# Substitutions in an antibody Fv against a DUF3219 protein

Our target is a DUF3219 domain-containing protein from Bacillaceae.

Here is the target sequence: MSEQVIINGYTIETESLNERKAPETNQLILELQFKVKHEDYHEVTTLLYKNDFTVEVPTRGIKCNANISNYSTSVTNLYEKDSVGTFKLELIEK

And here is the starting antibody Fv: VH: EVQLVQSGAEVKKPGSSVKVSCKASGGTFSDYPISWVRQAPGQGLEWMGAIFLLLDKTNYAQKFQGRVTITADESTSTAYMELSSLRSEDTAVYYCARESEGGFFLEYWGQGTLVTVSS VL: NFMLTQPHSVSESPGKTVTISCTRSSGNIGNYDIQWYQQRPGSAPTTVIYENSNRPSGVPDRFSGSIDSSSNSASLTISGLKTEDEADYYCQSLDFSNLVHIFGGGTKLTVL

Backbone model:
């Protein structure tokens, strides 16, 4: 069963979810990896462009406000109609 | 097919303002960020700012904060960049560019608008 | 903000391979997507690499992109160089802290 991360009401089914604390500030950091279908790429990138989130992780009892600290490589061609991208996202508590 | 067509070249005096237009066709205008990038003669690309109407969001590079204003008109699918208090170093080609559907990169570019600032 | 640093120029002969570097001043380059743009004289830039290593449709597979975390750099590699590859090349990344796009200084590729 995957863990869900809810970002501004958008539900992400994660392939992996790790949490840690920033070493100097003790801010919560969430690292998640998830799949995005071609037809959802724009919705996901539009969401991320807000860069001001309410984040919930129900399975862990987490609710916080966060920004993007890292966003990394998709290895899937964005333009192929049936493609599925792997997105890696790091959120840091405000 | 997304196309961006910009207004024509302009010659301006120092201290004046210029407003360059960028008309988009072949796609949904308001759903994507429109960026402005300039290039002085023999120099590199320099991002100035962007407007993202869907999110009611406008961002500017720190260097241009206070001198640049980026606006858009949804009804005509046209973005505008206005640069005030022009100086000779503002002589450049000004590009508009629309961001990708699925990434944070500038996928579609206008043809460029030469703005020459001379006394 | 971070900076992206590129060599000012590189040159190589037709048929050979050239690599253009793009070094990030701070933060781990592997945590951010890097784009590469080609600009021929008198023309607007076009994308040749997006998201570190992907090619848009129509870009030849002799163009490749890679990330090296140990040197904190991205690379554009062009194999089988052709005279039409002579252009300026820019790397770019989004700075999420300010939601601004950062360009490298550009590299002039000369094909001798």
């Amino acid at each position: 069963m995957s863990e869900q991360v809810i970002i501004n009401g958008y539900t992400i089914e994660t392939e992996s979810l790790n949490e840690r604390k920033a070493p100097e500030t003790n801010q919560l950091i969430l690292e998640l990896q998830f799949k995005v279908k071609h037809e959802d790429y724009h919705e996901v990138t539009t969401l991320l462009y807000k860069n001001d989130f309410t984040v919930e992780v129900p399975t862990r009892g987490i609710k916080c406000n966060a920004n993007i600290s890292n966003y990394s490589t998709s290895v899937t061609n964005l333009y192929e109609k049936d493609s599925v991208g792997t997105f890696k996202l790091e959120l840091i508590e405000k | 097919e997304v196309q961006l067509v910009q207004s024509g070249a302009e010659v301006k005096k120092p201290g004046s303002s210029v407003k360059v237009s960028c008309k988009a066709s072949g796609g949904t205008f308001s759903d994507y960020p429109i960026s402005w990038v300039r290039q002085a003669p023999g120099q590199g690309l320099e991002w100035m700012g962007a407007i993202f109407l869907l999110l009611d969001k406008t961002n500017y590079a720190q260097k241009f904060q206070g001198r640049v204003t980026i606006t858009a008109d949804e009804s005509t699918s046209t973005a505008y960049m206005e640069l005030s208090s022009l100086r000779s170093e503002d002589t450049a080609v000004y590009y508009c560019a629309r961001e990708s559907e699925g990434g944070f990169f500038l996928e579609y570019w206008g043809q460029g608008t030469l703005v020459t600032v001379s006394s | 903000n971070f900076m992206l640093t590129q060599p000012h120029s590189v040159s190589e002969s037709p048929g050979k391979t050239v690599t253009i570097s793009c070094t990030r001043s701070s933060g781990n380059i592997g945590n951010y997507d890097i784009q590469w743009y080609q600009q021929r004289p008198g023309s607007a830039p076009t994308t040749v690499i997006y998201e570190n290593s992907n090619r848009p449709s129509g870009v030849p597979d002799r163009f490749s992109g890679s990330i090296d975390s140990s040197s904190n750099s991205a690379s554009l590699t062009i194999s089988g160089l052709k005279t039409e590859d002579e252009a300026d090349y820019y790397c770019q990344s989004l700075d999420f802290s300010n939601l601004v796009h950062i360009f490298g200084g550009g590299t002039k590729l000369t094909v001798l």

Every structure and every change in binding we discuss is a computed prediction, not a measurement.

## H:serine 100 to aspartate

We begin by changing H:serine 100 to aspartate. H: and L: mark the binder's heavy and light chains, each numbered sequentially, and residues without a prefix are the target's. H:Ser100 sits in CDR-H3 and just grazes Tyr79.

The variant scores level with the starting design, which remains the current lead. The aspartate finds no lasting partner, so its charge seems to matter little here.

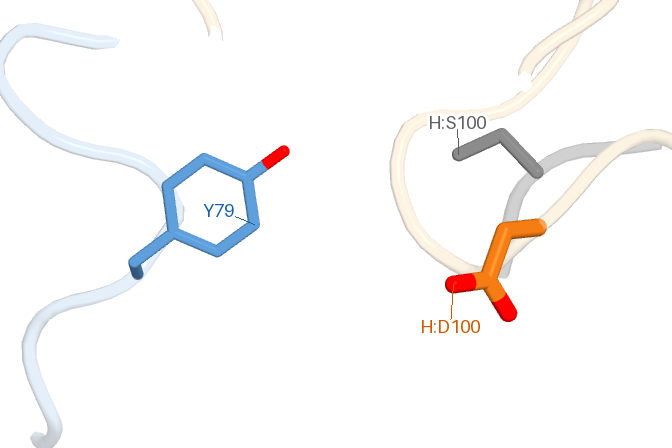
H:serine 100 to aspartate beside target Tyr79, with the old side chain in gray, the new one in orange and the target in blue. Dashes in these pictures mark polar contacts in a single prediction; the text goes by what most predictions agree on, which may be fewer bonds.

## H:leucine 55 to proline

Next, in CDR-H2, we change H:leucine 55 to proline. The leucine rests against the target's helical residues Thr46, Tyr49 and Lys50.

This substitution is predicted to destabilize the complex, and we leave it behind. There is no reliable structure to inspect, but proline has less reach and restricts the backbone, and either could spoil the fit.

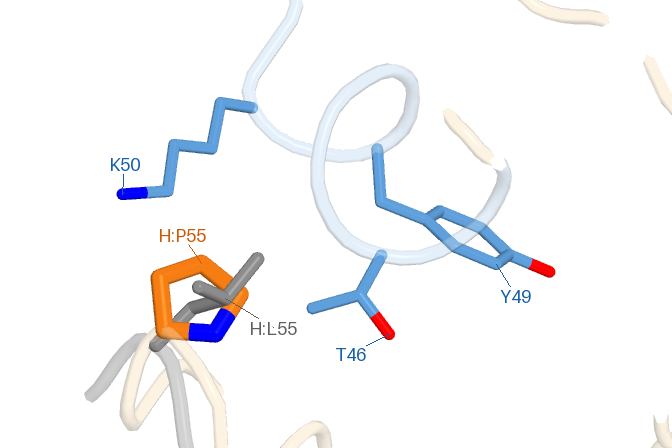
H:leucine 55 to proline, with target Thr46, Tyr49 and Lys50.

## H:tyrosine 32 to alanine and L:phenylalanine 96 to tyrosine

Now take a pair: H:tyrosine 32 to alanine in CDR-H1, and L:phenylalanine 96 to tyrosine in CDR-L3. H:Tyr32 leans on His42. L:Phe96 lies against Ile68 and Tyr71, while its backbone hydrogen-bonds to Asn51.

The variant scores far below the current lead and is dropped. Its placement on the target is uncertain. Removing one ring may cost packing, and adding a hydroxyl to the other may disturb a hydrophobic contact, but we cannot separate the two.

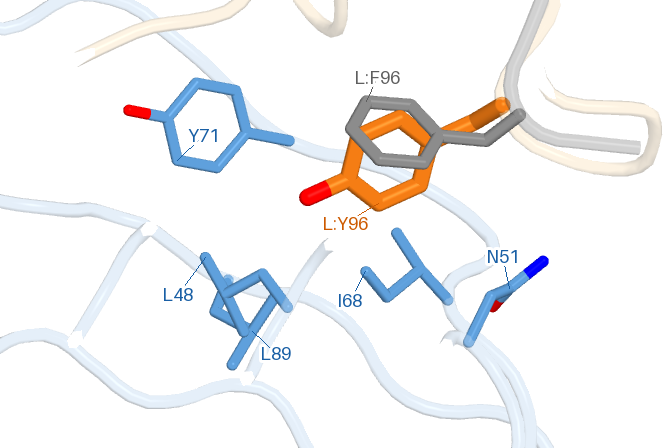
L:phenylalanine 96 to tyrosine, overlaid on the earlier design's pose, with target Leu48, Asn51, Ile68, Tyr71 and Leu89.

## H:phenylalanine 52 to tryptophan and L:phenylalanine 96 to valine

This variant combines H:phenylalanine 52 to tryptophan with L:phenylalanine 96 to valine. H:Phe52, in CDR-H2, covers Thr46 and Tyr49, and L:Phe96 is our ring against Ile68 and Tyr71.

The prediction is a strongly destabilized complex, so we keep neither. No dependable binding geometry emerges. One side chain grows while the other shrinks, so crowding, a cavity or both could be responsible.

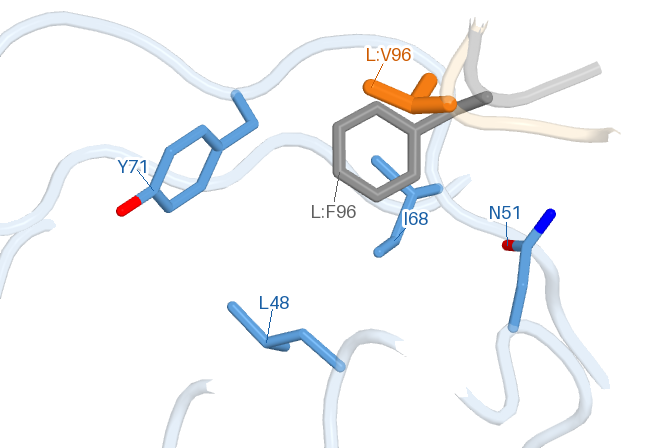
L:phenylalanine 96 to valine, overlaid on the earlier design's pose, with target Leu48, Asn51, Ile68 and Tyr71.

## H:proline 33 to glycine

What about changing H:proline 33 to glycine? This CDR-H1 proline sits against Tyr49.

On its own, the substitution scores far below the current lead, and the proline stays. The new contacts cannot be assigned with confidence. Glycine removes the ring that meets Tyr49 and frees the backbone, so proline plausibly supplies both packing and loop shape.

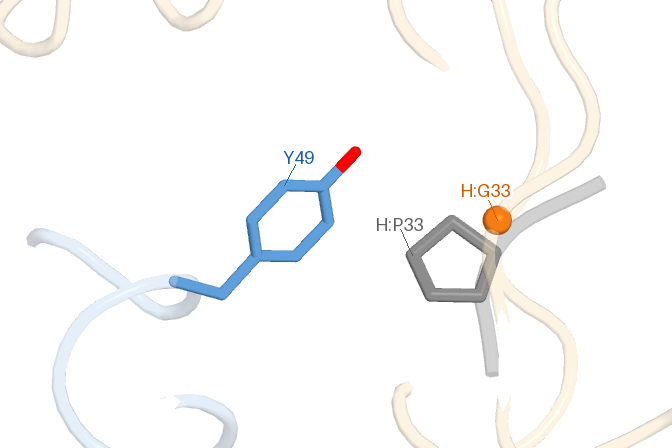
H:proline 33 to glycine, with target Tyr49.

## L:aspartate 33 to asparagine

Over in CDR-L1, we change L:aspartate 33 to asparagine. The aspartate faces a target strand, contacting Tyr71 and hydrogen-bonding to the backbone of Thr73.

This is predicted to stabilize the complex, and the variant becomes the current lead. L:Asn33 keeps the backbone bond, adds another hydrogen bond to Thr73 and now lies against Ser72 instead of Tyr71. Elsewhere, H:Phe104 loses contact with Leu48. An amide can donate hydrogen bonds as well as accept them, which probably suits this uncharged, polar stretch better than a carboxylate does.

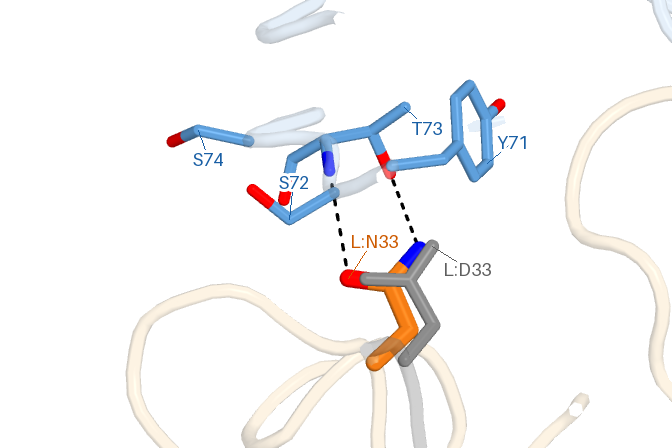
L:aspartate 33 to asparagine, with target Tyr71, Ser72, Thr73 and Ser74.

## H:phenylalanine 52 to aspartate and L:phenylalanine 96 to tryptophan

We return to the two rings, changing H:phenylalanine 52 to aspartate and L:phenylalanine 96 to tryptophan. Remember that the first meets Thr46 and Tyr49, the second Ile68 and Tyr71.

Together they score below the current lead, and we discard them. L:Trp96 preserves the old contacts and reaches Leu48 and Tyr49 too. But H:Asp52 only brushes Tyr49, and H:Lys57 loses its contact with that ring. Lost hydrophobic cover may outweigh the additions, although the tryptophan could carry its own cost.

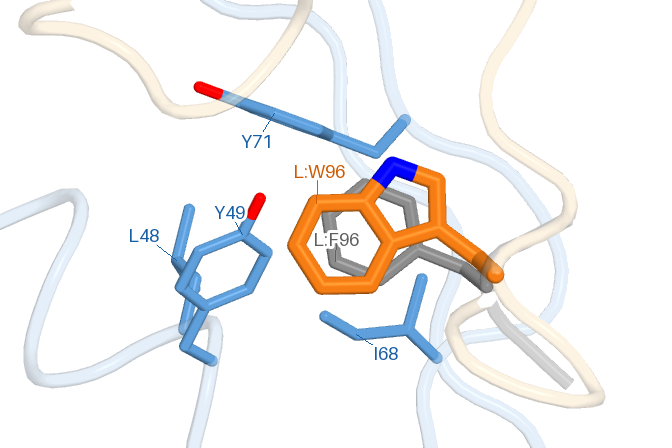
L:phenylalanine 96 to tryptophan, with target Leu48, Tyr49, Ile68 and Tyr71.

## H:aspartate 31 to tyrosine and H:phenylalanine 52 to tyrosine

Here we change H:aspartate 31 to tyrosine and H:phenylalanine 52 to tyrosine. H:Asp31, in CDR-H1, hydrogen-bonds through its backbone to His42, while H:Phe52 spans Thr46 and Tyr49.

The pair is predicted to destabilize the complex, so the current lead stands. H:Tyr31 keeps the bond and adds packing against His42, but H:Tyr52 holds only Tyr49. H:Glu99 and H:Glu101 gain hydrogen bonds and H:Phe104 regains Leu48, while H:Tyr32 and H:Lys57 lose their packing. Such mixed changes do not clearly explain the outcome.

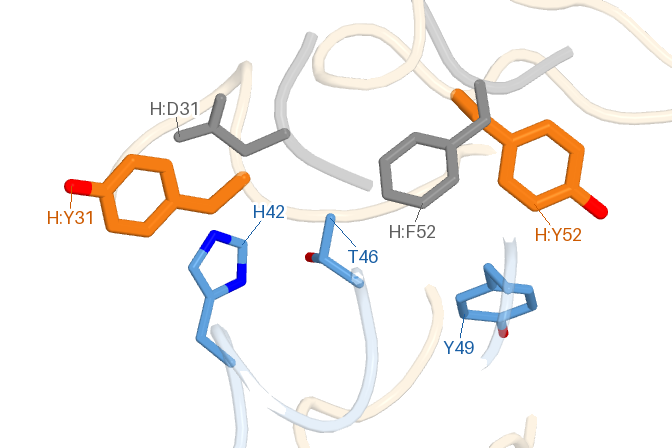
H:aspartate 31 to tyrosine and H:phenylalanine 52 to tyrosine, with target His42, Thr46 and Tyr49.

## L:tyrosine 50 to aspartate

Now consider a framework substitution, L:tyrosine 50 to aspartate. The tyrosine lies against Leu78 and Tyr79 in a target loop and hydrogen-bonds to the Leu78 backbone.

Predicted stability is essentially unchanged, and we keep the tyrosine. L:Asp50 makes no persistent contact, and L:Asn54 loses its hydrogen bond to the Val75 backbone. The contacts would suggest a penalty, so take this as a caution: an interaction visible in a model may contribute little overall.

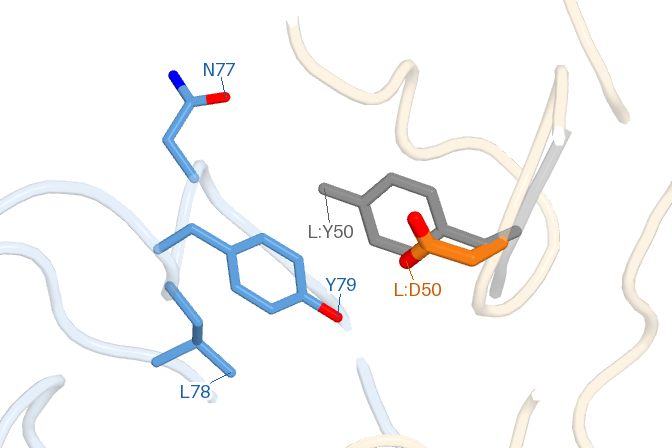
L:tyrosine 50 to aspartate, with target Asn77, Leu78 and Tyr79.

## H:glutamate 101 to aspartate and H:glycine 102 to lysine

Back in CDR-H3, we change H:glutamate 101 to aspartate and H:glycine 102 to lysine. The glutamate contacts His42, with a hydrogen bond from its backbone to Thr45. The glycine only skims Thr45, Tyr71 and Leu78.

This variant scores above the current lead and replaces it. H:Asp101 stays against His42 without the Thr45 bond, and H:Lys102 lightly touches His38 and Tyr41. H:Asn59 gains a hydrogen bond to Tyr49 and L:Glu51 meets Thr73, while H:Glu107 lets go of Tyr79 and L:Tyr32 loses its packing against Asn70. The lysine may help by offering reach and offsetting an acidic loop's charge, but neither substitution is tested alone.

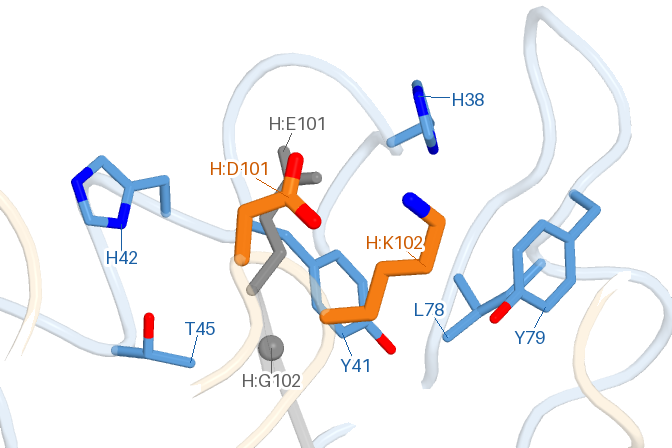
H:glutamate 101 to aspartate and H:glycine 102 to lysine, with target His38, Tyr41, His42, Thr45, Leu78 and Tyr79.

## H:leucine 54 to aspartate and H:glutamate 107 to leucine

Our next variant changes H:leucine 54 to aspartate in CDR-H2 and H:glutamate 107 to leucine in CDR-H3. H:Leu54 scarcely reaches Thr46, and H:Glu107 now has no regular partner on the target.

The combination is predicted to stabilize the complex, and we carry both forward. H:Asp54 stays clear of the target, while H:Leu107 settles against Tyr79, which also gains a hydrogen bond to H:Ser100. Around His42, H:Asp31 trades its backbone bond for packing, H:Asp101 does the reverse, and H:Tyr32 loses contact. Putting a nonpolar side chain beside Tyr79 and a charge away from the interface is a plausible explanation, with credit going to the pair.

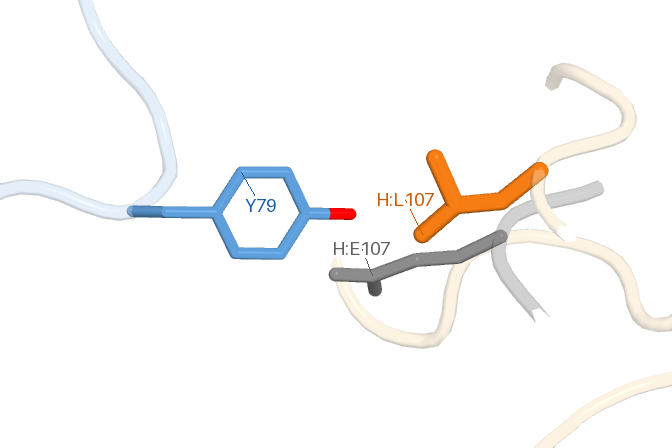
H:glutamate 107 to leucine, with target Tyr79.

## H:leucine 107 to valine and L:glutamate 51 to tyrosine

From there we change H:leucine 107 to valine and, in CDR-L2, L:glutamate 51 to tyrosine. The leucine rests on Tyr79, and the glutamate now hydrogen-bonds to Thr73.

The result scores below the current lead and is set aside. The shorter valine hardly reaches Tyr79, and L:Tyr51 meets Thr73 without a hydrogen bond. L:Asn33 loses one bond to Thr73, and the H:Asp101 backbone loses those to His42 and Thr45, though H:Tyr32 and L:Asn31 gain contacts. Either reduced packing or disturbed hydrogen bonding could account for the drop.

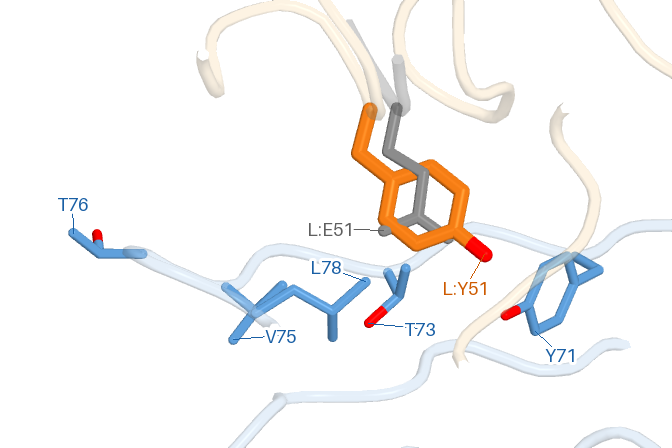
L:glutamate 51 to tyrosine, with target Tyr71, Thr73, Val75, Thr76 and Leu78.

## H:aspartate 31 to glycine and H:phenylalanine 52 to valine

Now we pair H:aspartate 31 to glycine with H:phenylalanine 52 to valine. The aspartate lies against His42, and the phenylalanine against Thr46 and Tyr49.

A large destabilization is predicted, so neither is retained. H:Gly31 only grazes His42 and Thr46, and H:Val52 keeps Tyr49 but misses Thr46. Among other shifts, H:Asp101 loses its backbone bond to His42 and H:Phe105 leaves Leu78. The two smaller residues probably cover the helix less well, though their shares are unknown.

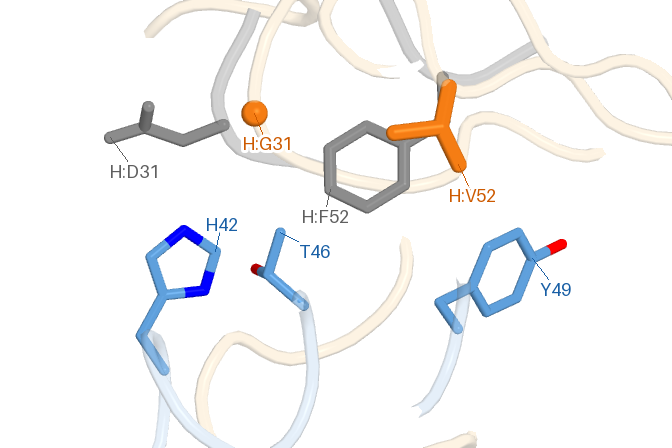
H:aspartate 31 to glycine and H:phenylalanine 52 to valine, with target His42, Thr46 and Tyr49.

## L:asparagine 31 to glutamine

In CDR-L1, we change L:asparagine 31 to glutamine. In the current lead, the asparagine makes only glancing contact with Asn70, Tyr71 and Ser72.

The variant scores below that lead, and asparagine stays. L:Gln31 hydrogen-bonds to the Ser69 backbone and pairs backbone to backbone with Tyr71. Across the interface, H:Tyr32 regains His42, but H:Asp101 loses its backbone bonds to His42 and Thr45. Perhaps the longer side chain gains its local bonds by shifting the binder at the expense of CDR-H3.

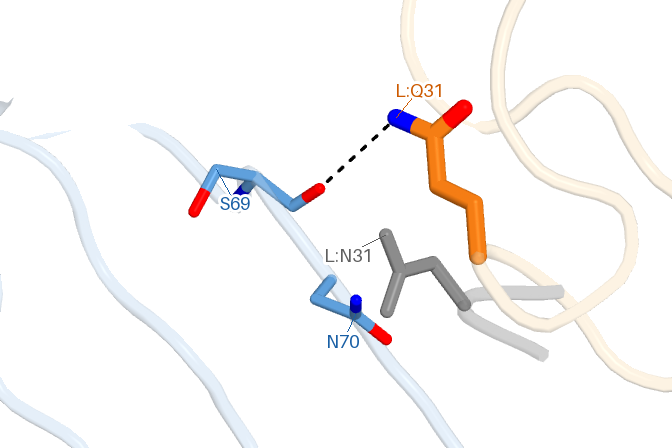
L:asparagine 31 to glutamine, with the earlier binder overlaid on the new pose beside target Ser69 and Asn70.

## H:phenylalanine 52 to tryptophan

Here we take H:phenylalanine 52 to tryptophan by itself. The phenylalanine's partners are still Thr46 and Tyr49.

The substitution is predicted to destabilize the complex, and we do not keep it. Tryptophan retains both partners and adds Thr45, yet H:Asp101 loses its backbone bond to that same threonine. The larger ring may crowd the helix, suggesting that fit matters here more than added surface.

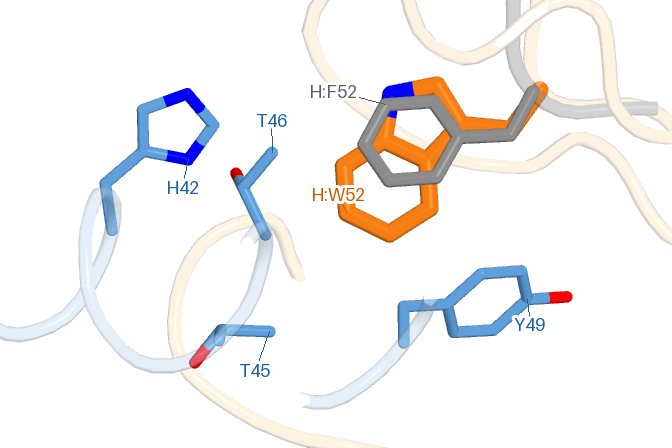
H:phenylalanine 52 to tryptophan, with target His42, Thr45, Thr46 and Tyr49.

## What this target wants from a binder

Our best design carries L:aspartate 33 to asparagine, H:glutamate 101 to aspartate, H:glycine 102 to lysine, H:leucine 54 to aspartate and H:glutamate 107 to leucine. It scores far above the start, with moderate confidence in its predicted interface.

Here is its sequence: VH: EVQLVQSGAEVKKPGSSVKVSCKASGGTFSDYPISWVRQAPGQGLEWMGAIFLDLDKTNYAQKFQGRVTITADESTSTAYMELSSLRSEDTAVYYCARESDKGFFLLYWGQGTLVTVSS VL: NFMLTQPHSVSESPGKTVTISCTRSSGNIGNYNIQWYQQRPGSAPTTVIYENSNRPSGVPDRFSGSIDSSSNSASLTISGLKTEDEADYYCQSLDFSNLVHIFGGGTKLTVL

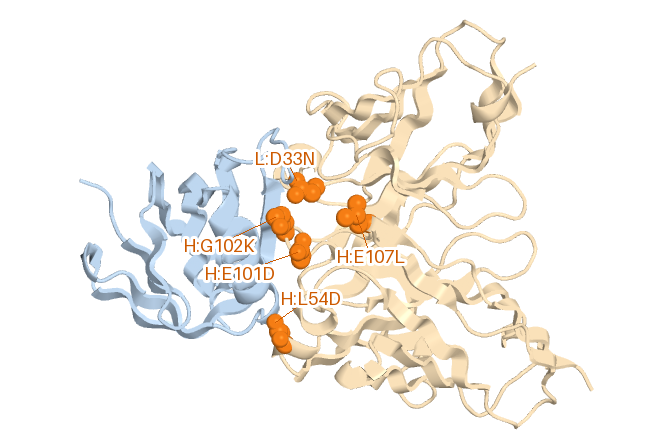
The whole final complex, with the target in pale blue, the binder in pale orange and the side chains that differ from the start as orange spheres.

Against the target's helical face around Thr46 and Tyr49, the predictions favor closely fitting hydrophobic residues: H:Pro33, H:Phe52 and H:Leu55. H:Phe104, never varied, bridges that face and Tyr71. L:Phe96 covers Ile68 and Tyr71 and looks worth keeping, although it is only ever changed alongside another position.

Along the strand, they favor hydrogen-bonding partners for Thr73, most clearly the neutral amide of L:Asn33, with L:Glu51 beside it. In CDR-H3, they favor H:Asp101, whose backbone bonds to His42 and Thr45, and a long H:Lys102, which in the final model lies against His38, Tyr41, Leu78 and Tyr79. Nonpolar H:Leu107 adds cover on Tyr79. These CDR-H3 preferences all rest on paired substitutions.

The predictions argue against glycine in place of H:Pro33, proline in place of H:Leu55, and every tested variant that replaces H:Phe52. They also caution against larger side chains that gain local contacts while the H:Asp101 backbone loses its own.